The starting design was a nanobody set against ID483, a putative protein from Bradyrhizobium japonicum, whose sequence here may cover only one domain. Residues are numbered sequentially along each chain, without an antibody numbering scheme.

Target: MPKKAVKLPNGAVWASQKDAEAHFREIRDKFPPRNKIGPGPEFEDLLALLTLYDINWPAEESKIGSGVSYFETRINRTNGGRTIGFWVVRSDGTSLDFSFIKAIAWASRQS

Starting nanobody: QVQLQESGGGLVQPGGSLRLSCAASGTDISLNPMGWYRQAPGKERELVASIFSSGGTSYAESVEGRFTISRDNVKNTLYLQMNSLKPEDTAMYYCRDLMAPSWGQGTQVTVSS

This is the structural model for those sequences.
């Protein structure tokens, strides 16, 4: 079965969903909690995910919100475990978590 | 101080076309990801088109194939070409720098028979 390429709105491309997921896991590992992800190549890739969310699920709370200031990772506690996830911090100081898996799966189906 | 001024809206019949413009100052639109939003009466603003510094674009399914976002980096102006307009496209349209909180005044597009 041929793998489906993943393309994001900023022009980033991976040959497969697994490769795209690995890319974002690498960003998560590079920026442990309490480290801001400001403008730059990682920021651009994360912002592209947010535009997919806001464009494709407009009934959900906007991820971009008041404008994207920076991203970071945070420890999330769920069902007796700890995970590290991405959070967007907006210009008004509010923040929201998001999953790169959902957005990448959508982008894979569009290729 | 980012300032955005939208123009080019108007009244048009179904099937018609309009080209919206967004003159920007205080930001370089070639460096920042930009978008067009619309807000229909009684609804929330929604992102309908985006363009990144790379030139990459994305569109809401409701407008894909009919709308085209583009920019002129020399004029620092963002555009939205809207073809095959439908009554459902009736809304106030806003351009936006996705990294900034400011909104322009918007430009009204009305599609009516």

All structures and changes in binding came from computation, not experiment.

The nanobody straddled a helical surface and its neighbouring loops. In CDR2, Phe52 lay against the target's Pro9, Asn10, Leu47, Ala48 and Thr51, while Ser54 and Thr57 hydrogen-bonded to the backbones of Asn10 and Pro9, respectively. The binder's framework Leu47 rested on the target's Thr51 and Ile55. CDR3 followed the target loop from Ile64 to Val68 and reached Pro39, Phe43 and Ser91. Each variant was built from, and compared with, the best design so far, called the incumbent.

## Variant 1: positions 53 and 59

In CDR2, Ser53 was mutated to Gly and Tyr59 to Glu. The original residues only grazed the target's Glu44 and Ile55, respectively. Computed binding fell sharply, and no reliable pose emerged. Glycine may have loosened the loop, or glutamate may have suited the nonpolar Ile55 poorly, but the effects could not be separated.

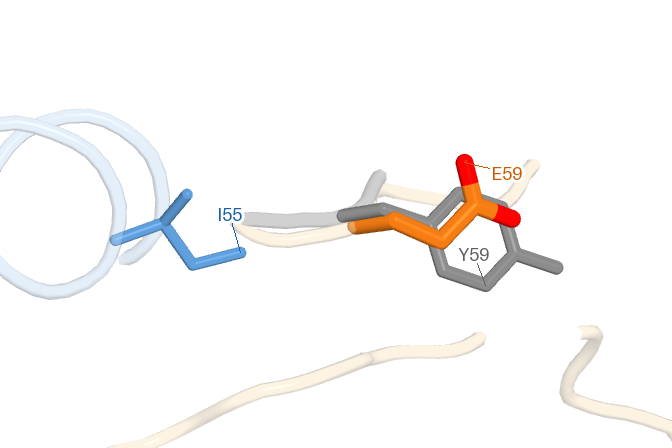
Tyr59 to Glu near the target's Ile55, overlaid on the earlier pose, with the old side chain gray, the new one orange and target residues blue. Dashes in these pictures mark polar contacts in a single prediction; the description keeps to bonds found in a majority of the models.

## Variant 2: position 56

Gly56 to Gln added a side chain where CDR2 brushed the target's Pro9. The mutation was predicted to impair binding severely, leaving the nanobody's placement uncertain. Glycine can adopt backbone angles that other residues resist, and this turn may have depended on that freedom.

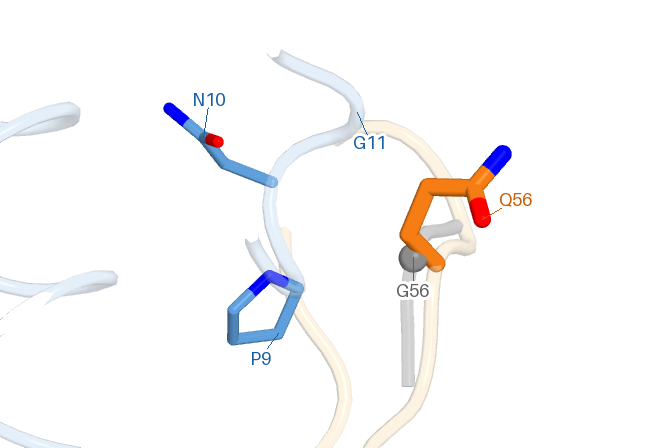
Gly56 to Gln beside the target's Pro9, Asn10 and Gly11.

## Variant 3: position 100

Ala100 to Tyr enlarged a CDR3 residue that lightly touched the target's Ser66, Gly67 and Ser91. The modelled interface deteriorated greatly, with no dependable binding arrangement. There was probably too little room for an aromatic ring beside these loops.

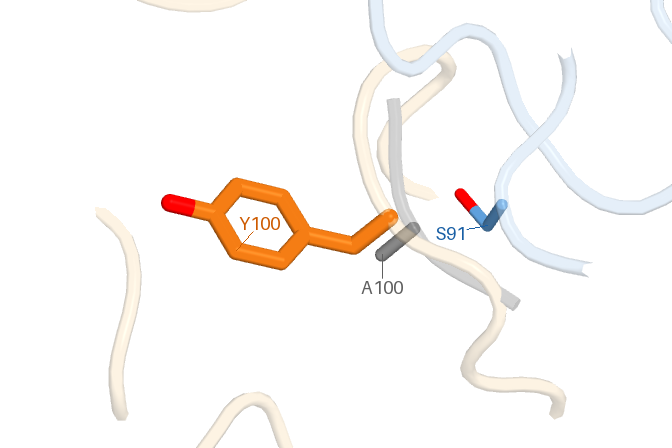
Ala100 to Tyr near the target's Ser91.

## Variant 4: positions 33, 53 and 54

This variant combined Pro33 to Leu in CDR1 with Ser53 to Ala and Ser54 to Phe in CDR2. Pro33 had rested on the target's Leu47, Ser53 had skimmed Glu44, and Ser54 had bonded to the Asn10 backbone. It was predicted to bind far more weakly and could not be placed with confidence. Losing the Ser54 hydroxyl and adding bulk at two sites were both plausible causes.

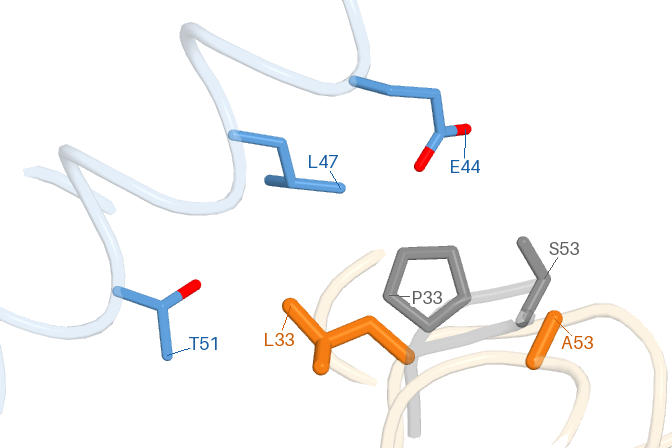
Pro33 to Leu and Ser53 to Ala, with the target's Glu44, Leu47 and Thr51.

## Variant 5: position 98

Leu98 to Met altered a CDR3 residue that nestled against the target's Ile64 and shared a backbone hydrogen bond with Val68. The mutation was expected to reduce affinity greatly, and no convincing pose was found. Both side chains are hydrophobic, so leucine's branched, less flexible shape may have been what held this stretch in place.

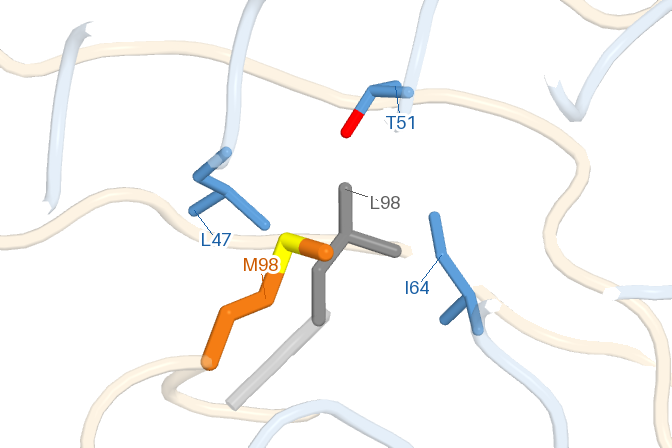
Leu98 to Met among the target's Leu47, Thr51 and Ile64.

## Variant 6: positions 52 and 54

Phe52 to Ile and Ser54 to Val changed the ring that bridged the target's Pro9 loop and helix, along with the serine bonded to Asn10. Computed binding went down steeply, and the pose became unreliable. Isoleucine offers less surface than phenylalanine and valine has no hydroxyl, so either mutation could have weakened the CDR2 attachment.

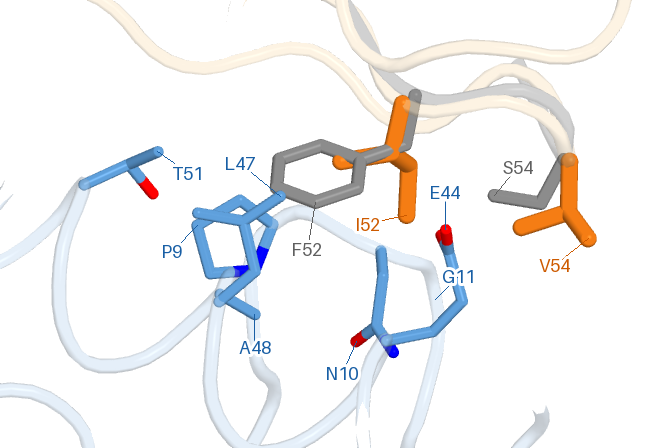
Phe52 to Ile and Ser54 to Val, overlaid on the earlier pose, near the target's Pro9, Asn10, Leu47 and Thr51.

## Variant 7: positions 59 and 99

Tyr59 to Asn in CDR2 accompanied Met99 to Arg in CDR3. The tyrosine had grazed the target's Ile55, and the methionine had lain against Pro39 and Phe43. The pair was predicted to improve binding, and the variant became the incumbent.

Asn59 remained marginal, while Arg99 kept methionine's contacts and gained a hydrogen bond through its backbone to the target's Ser91. Arginine's long hydrocarbon stem can stand in for methionine against a nonpolar surface. The added bond may have helped, although neither mutation was tested alone.

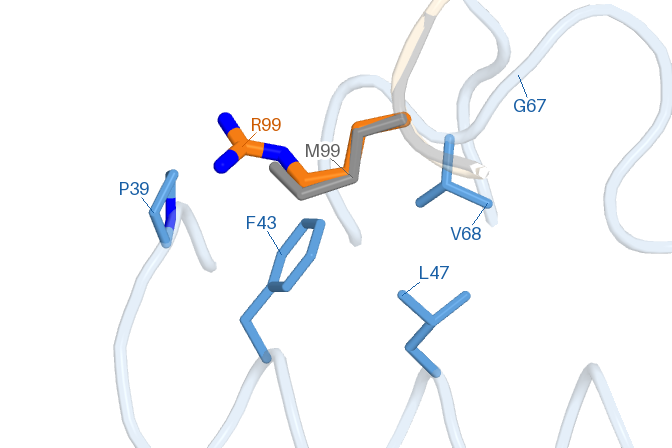
Met99 to Arg beside the target's Pro39, Phe43 and Val68.

## Variant 8: position 58

Ser58 to Phe put a ring where a small CDR2 side chain had met the target's Pro9. The modelled interface deteriorated badly.

Phe58 reached the target's Lys7, Leu8 and Pro9, but the nanobody shifted. The binder's Leu47 and Ser50 gained contact with Pro9, Ser50 also bonding to its backbone. Meanwhile the binder's Leu47 lost Ile55, and Phe52 lost the target's Leu47 and Thr51. The ring apparently gained its hold on the loop at the expense of the helix.

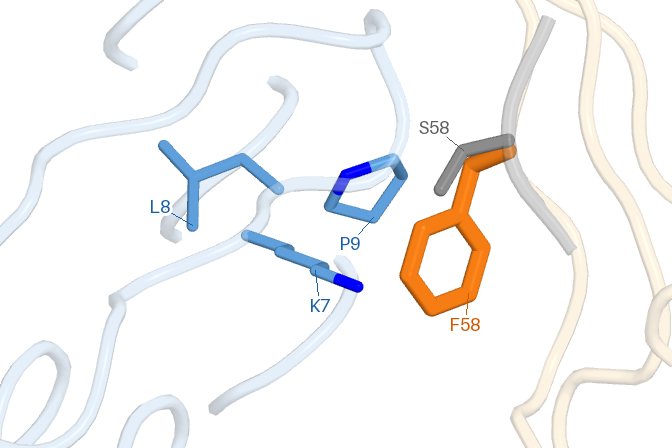
Ser58 to Phe with the target's Lys7, Leu8 and Pro9, the old binder overlaid on the new pose.

## Variant 9: positions 52, 58 and 101

Phe52 to Gln and Ser58 to Glu changed two CDR2 residues touching the target's Pro9, while Pro101 to Phe replaced a CDR3 contact with Ser91. Together they were expected to reduce affinity drastically, and they gave no trustworthy pose. A polar amide seemed a poor substitute for Phe52's broad nonpolar contact, though the other mutations could also have contributed.

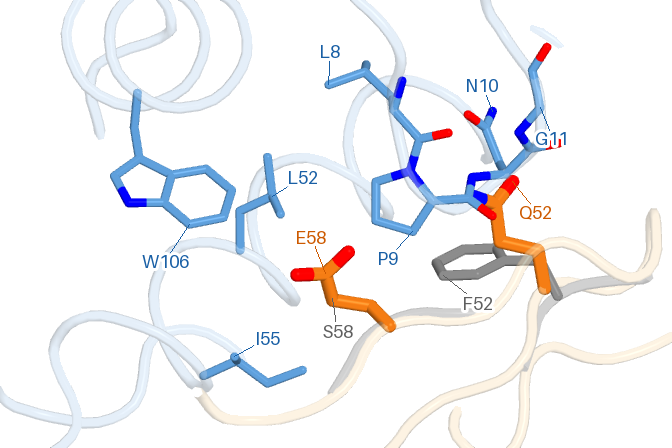
Phe52 to Gln and Ser58 to Glu, overlaid on the earlier pose, near the target's Pro9, Asn10 and Ile55.

## Variant 10: position 100

Ala100 to Ser added a hydroxyl where CDR3 skirted the target's Ser66, Gly67 and Ser91. Computed binding went up, and Ser100 joined the incumbent. The same faint contacts remained, so they did not explain the gain. A small polar group may simply have suited this polar edge, where tyrosine had seemed too large.

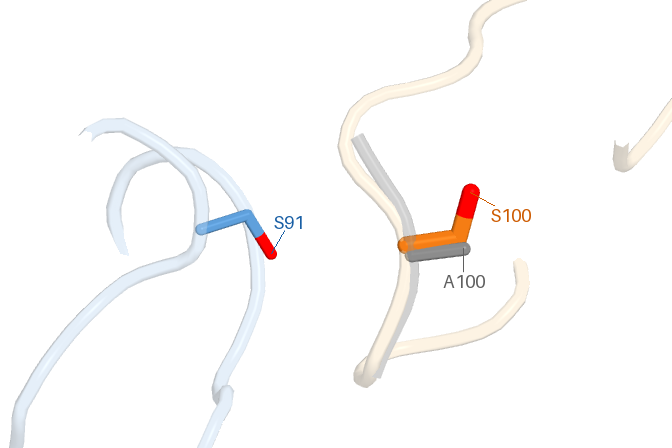
Ala100 to Ser near the target's Ser91.

## Variant 11: position 59

Asn59 to Arg placed a long, positive side chain at a CDR2 position that just reached the target's Ile55. This variant was predicted to bind much more weakly. Arg59 touched Ile55 just as lightly, leaving the loss unexplained by contacts. Since glutamate here had also accompanied a predicted loss, charge may have been unwelcome.

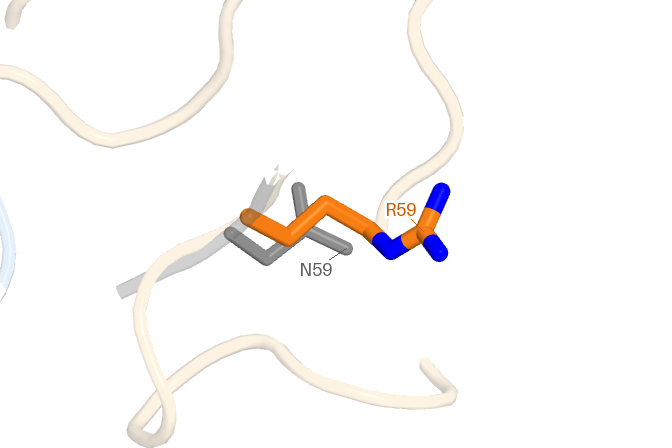
Asn59 to Arg, with no target residue close enough to be drawn.

## Variant 12: position 101

Pro101 to His replaced the CDR3 proline that leaned on the target's Ser91. The mutation was predicted to impair binding heavily, and the model settled on no credible pose. Proline restricts its own backbone, and may thereby have kept the preceding residues aligned with the target.

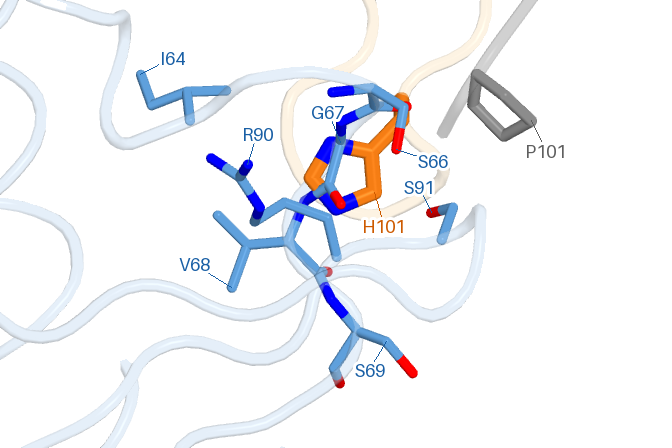
Pro101 to His, overlaid on the earlier pose, near the target's Ser66, Gly67, Arg90 and Ser91.

## Variant 13: positions 33, 58 and 59

Pro33 to Ala and Ser58 to Ala came with Asn59 to Tyr, a return to the starting residue. The outgoing residues had met the target's Leu47, Pro9 and, faintly, Ile55, respectively. The combination was expected to enhance affinity and became the incumbent.

Ala33 only brushed the target's Leu47, Ala58 kept the Pro9 contact, and Tyr59 stayed peripheral. A methyl group may have suited Pro9 without the displacement seen with phenylalanine, but no single mutation could be credited.

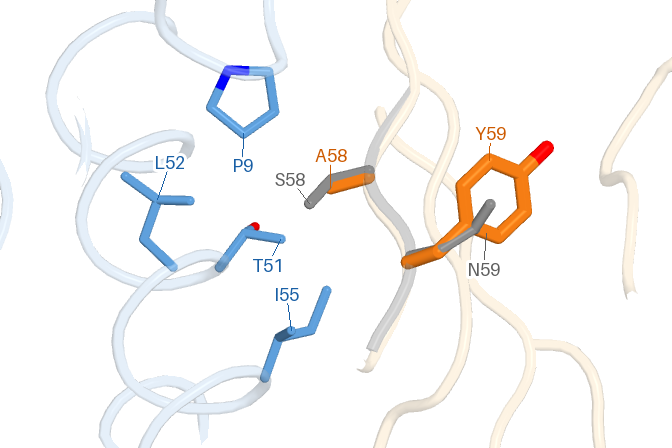
Ser58 to Ala and Asn59 to Tyr, with the target's Pro9, Thr51, Leu52 and Ile55.

## Variant 14: positions 100 and 101

In CDR3, Ser100 to Asp was paired with Pro101 to Tyr. The serine had skimmed the target's Ser66, Gly67 and Ser91, and the proline had rested on Ser91. Computed binding dropped a long way. Asp100 kept the light contacts, and Tyr101 lay against both Ser66 and Ser91. That wider contact apparently could not offset the lost proline, the added charge, or both.

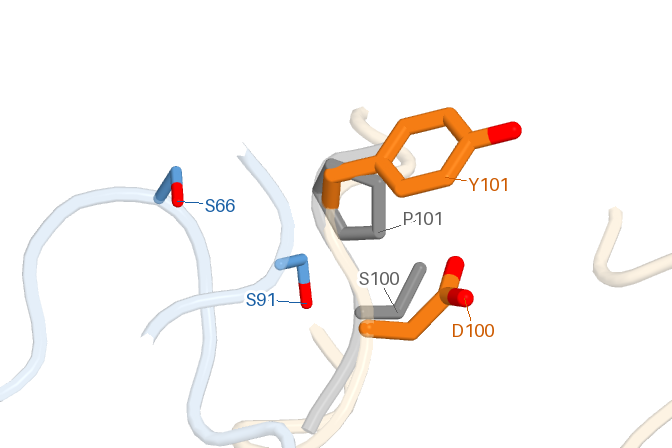
Ser100 to Asp and Pro101 to Tyr beside the target's Ser66 and Ser91.

## Variant 15: positions 57 and 96

Thr57 to Phe in CDR2 came with Arg96 to Leu in CDR3. In the incumbent, Thr57 only grazed the target's Pro9, whereas Arg96 hydrogen-bonded to the backbones of Gly65 and Ser66. The variant was predicted to bind far more weakly.

Phe57 made a backbone hydrogen bond with Pro9, and the binder's Leu47 gained the target's Asp54, but Leu96 had no lasting target contact. Leucine's side chain cannot donate hydrogen bonds, so release of the Gly65 loop was a likely, though not isolated, cause.

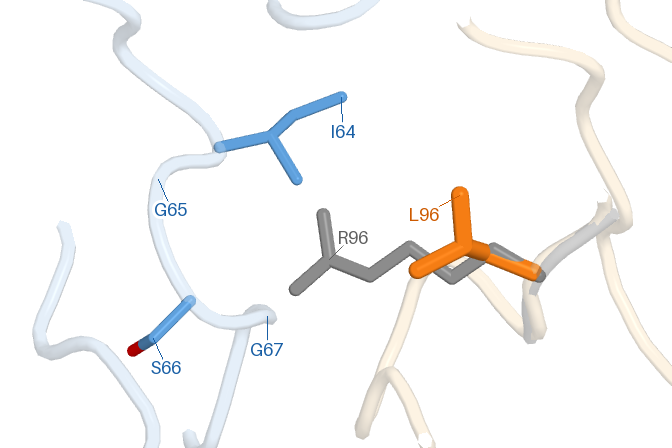
Arg96 to Leu near the target's Ile64, Gly65, Ser66 and Gly67.

## Variant 16: positions 50, 53 and 101

Ser50 to Thr and Ser53 to Thr in CDR2 were combined with Pro101 to Asp in CDR3. Ser50 had brushed the target's Thr51 and Ile55, Ser53 had no persistent contact, and Pro101 had met Ser91. The modelled interface deteriorated substantially.

Thr50 remained marginal, Thr53 hydrogen-bonded to Glu44, and Thr57 regained its backbone bond with Pro9. Asp101 lay against Ser66 and bonded to it backbone to backbone. The new bonds did not explain the decline, but losing proline's constraint would fit every replacement tried at position 101.

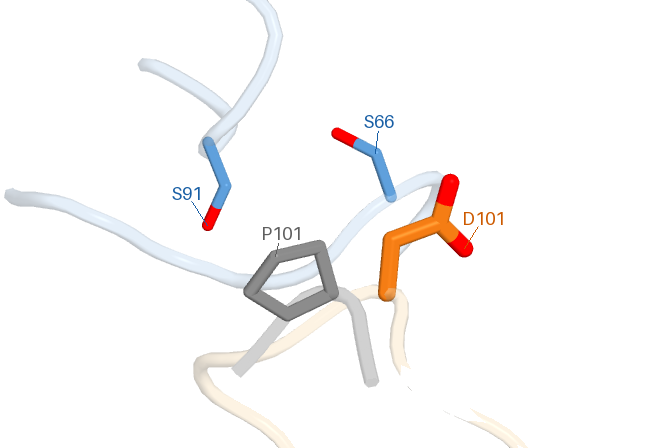
Pro101 to Asp beside the target's Ser66 and Ser91.

## What the predictions favor

Variant 13 was the best design overall, carrying Pro33 to Ala, Ser58 to Ala, Met99 to Arg and Ala100 to Ser. It was predicted to bind much more tightly than the start, with a confidently modelled interface.

Final nanobody: QVQLQESGGGLVQPGGSLRLSCAASGTDISLNAMGWYRQAPGKERELVASIFSSGGTAYAESVEGRFTISRDNVKNTLYLQMNSLKPEDTAMYYCRDLRSPSWGQGTQVTVSS

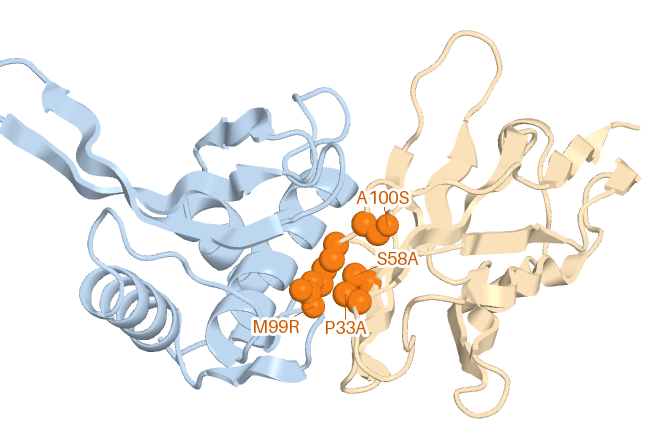
The final complex, with the target pale blue, the binder pale orange and side chains that differ from the start as orange spheres.

The predictions favored a binder that held both the target's helix and its flanking loops. On one side, that meant aromatic Phe52 bridging Pro9 and the helix, framework Leu47 covering Thr51 and Ile55, a Ser54 hydroxyl for the Asn10 backbone, and a small residue at position 58 against Pro9. On the other, it meant Arg96 donating hydrogen bonds to Gly65 and Ser66, branched Leu98 against Ile64 with its backbone paired to Val68, a long side chain such as Arg99 across Pro39 and Phe43, and Pro101 against Ser91. Support for Phe52, Ser54 and Arg96 came from their contacts and from combined mutations only.

Around these anchors, the models preferred glycine at binder position 56, serine at 100 and an uncharged residue at 59. They argued against rings at 58 or 100, against replacing Leu98 or Pro101, and against gaining peripheral contacts at the cost of the central ones.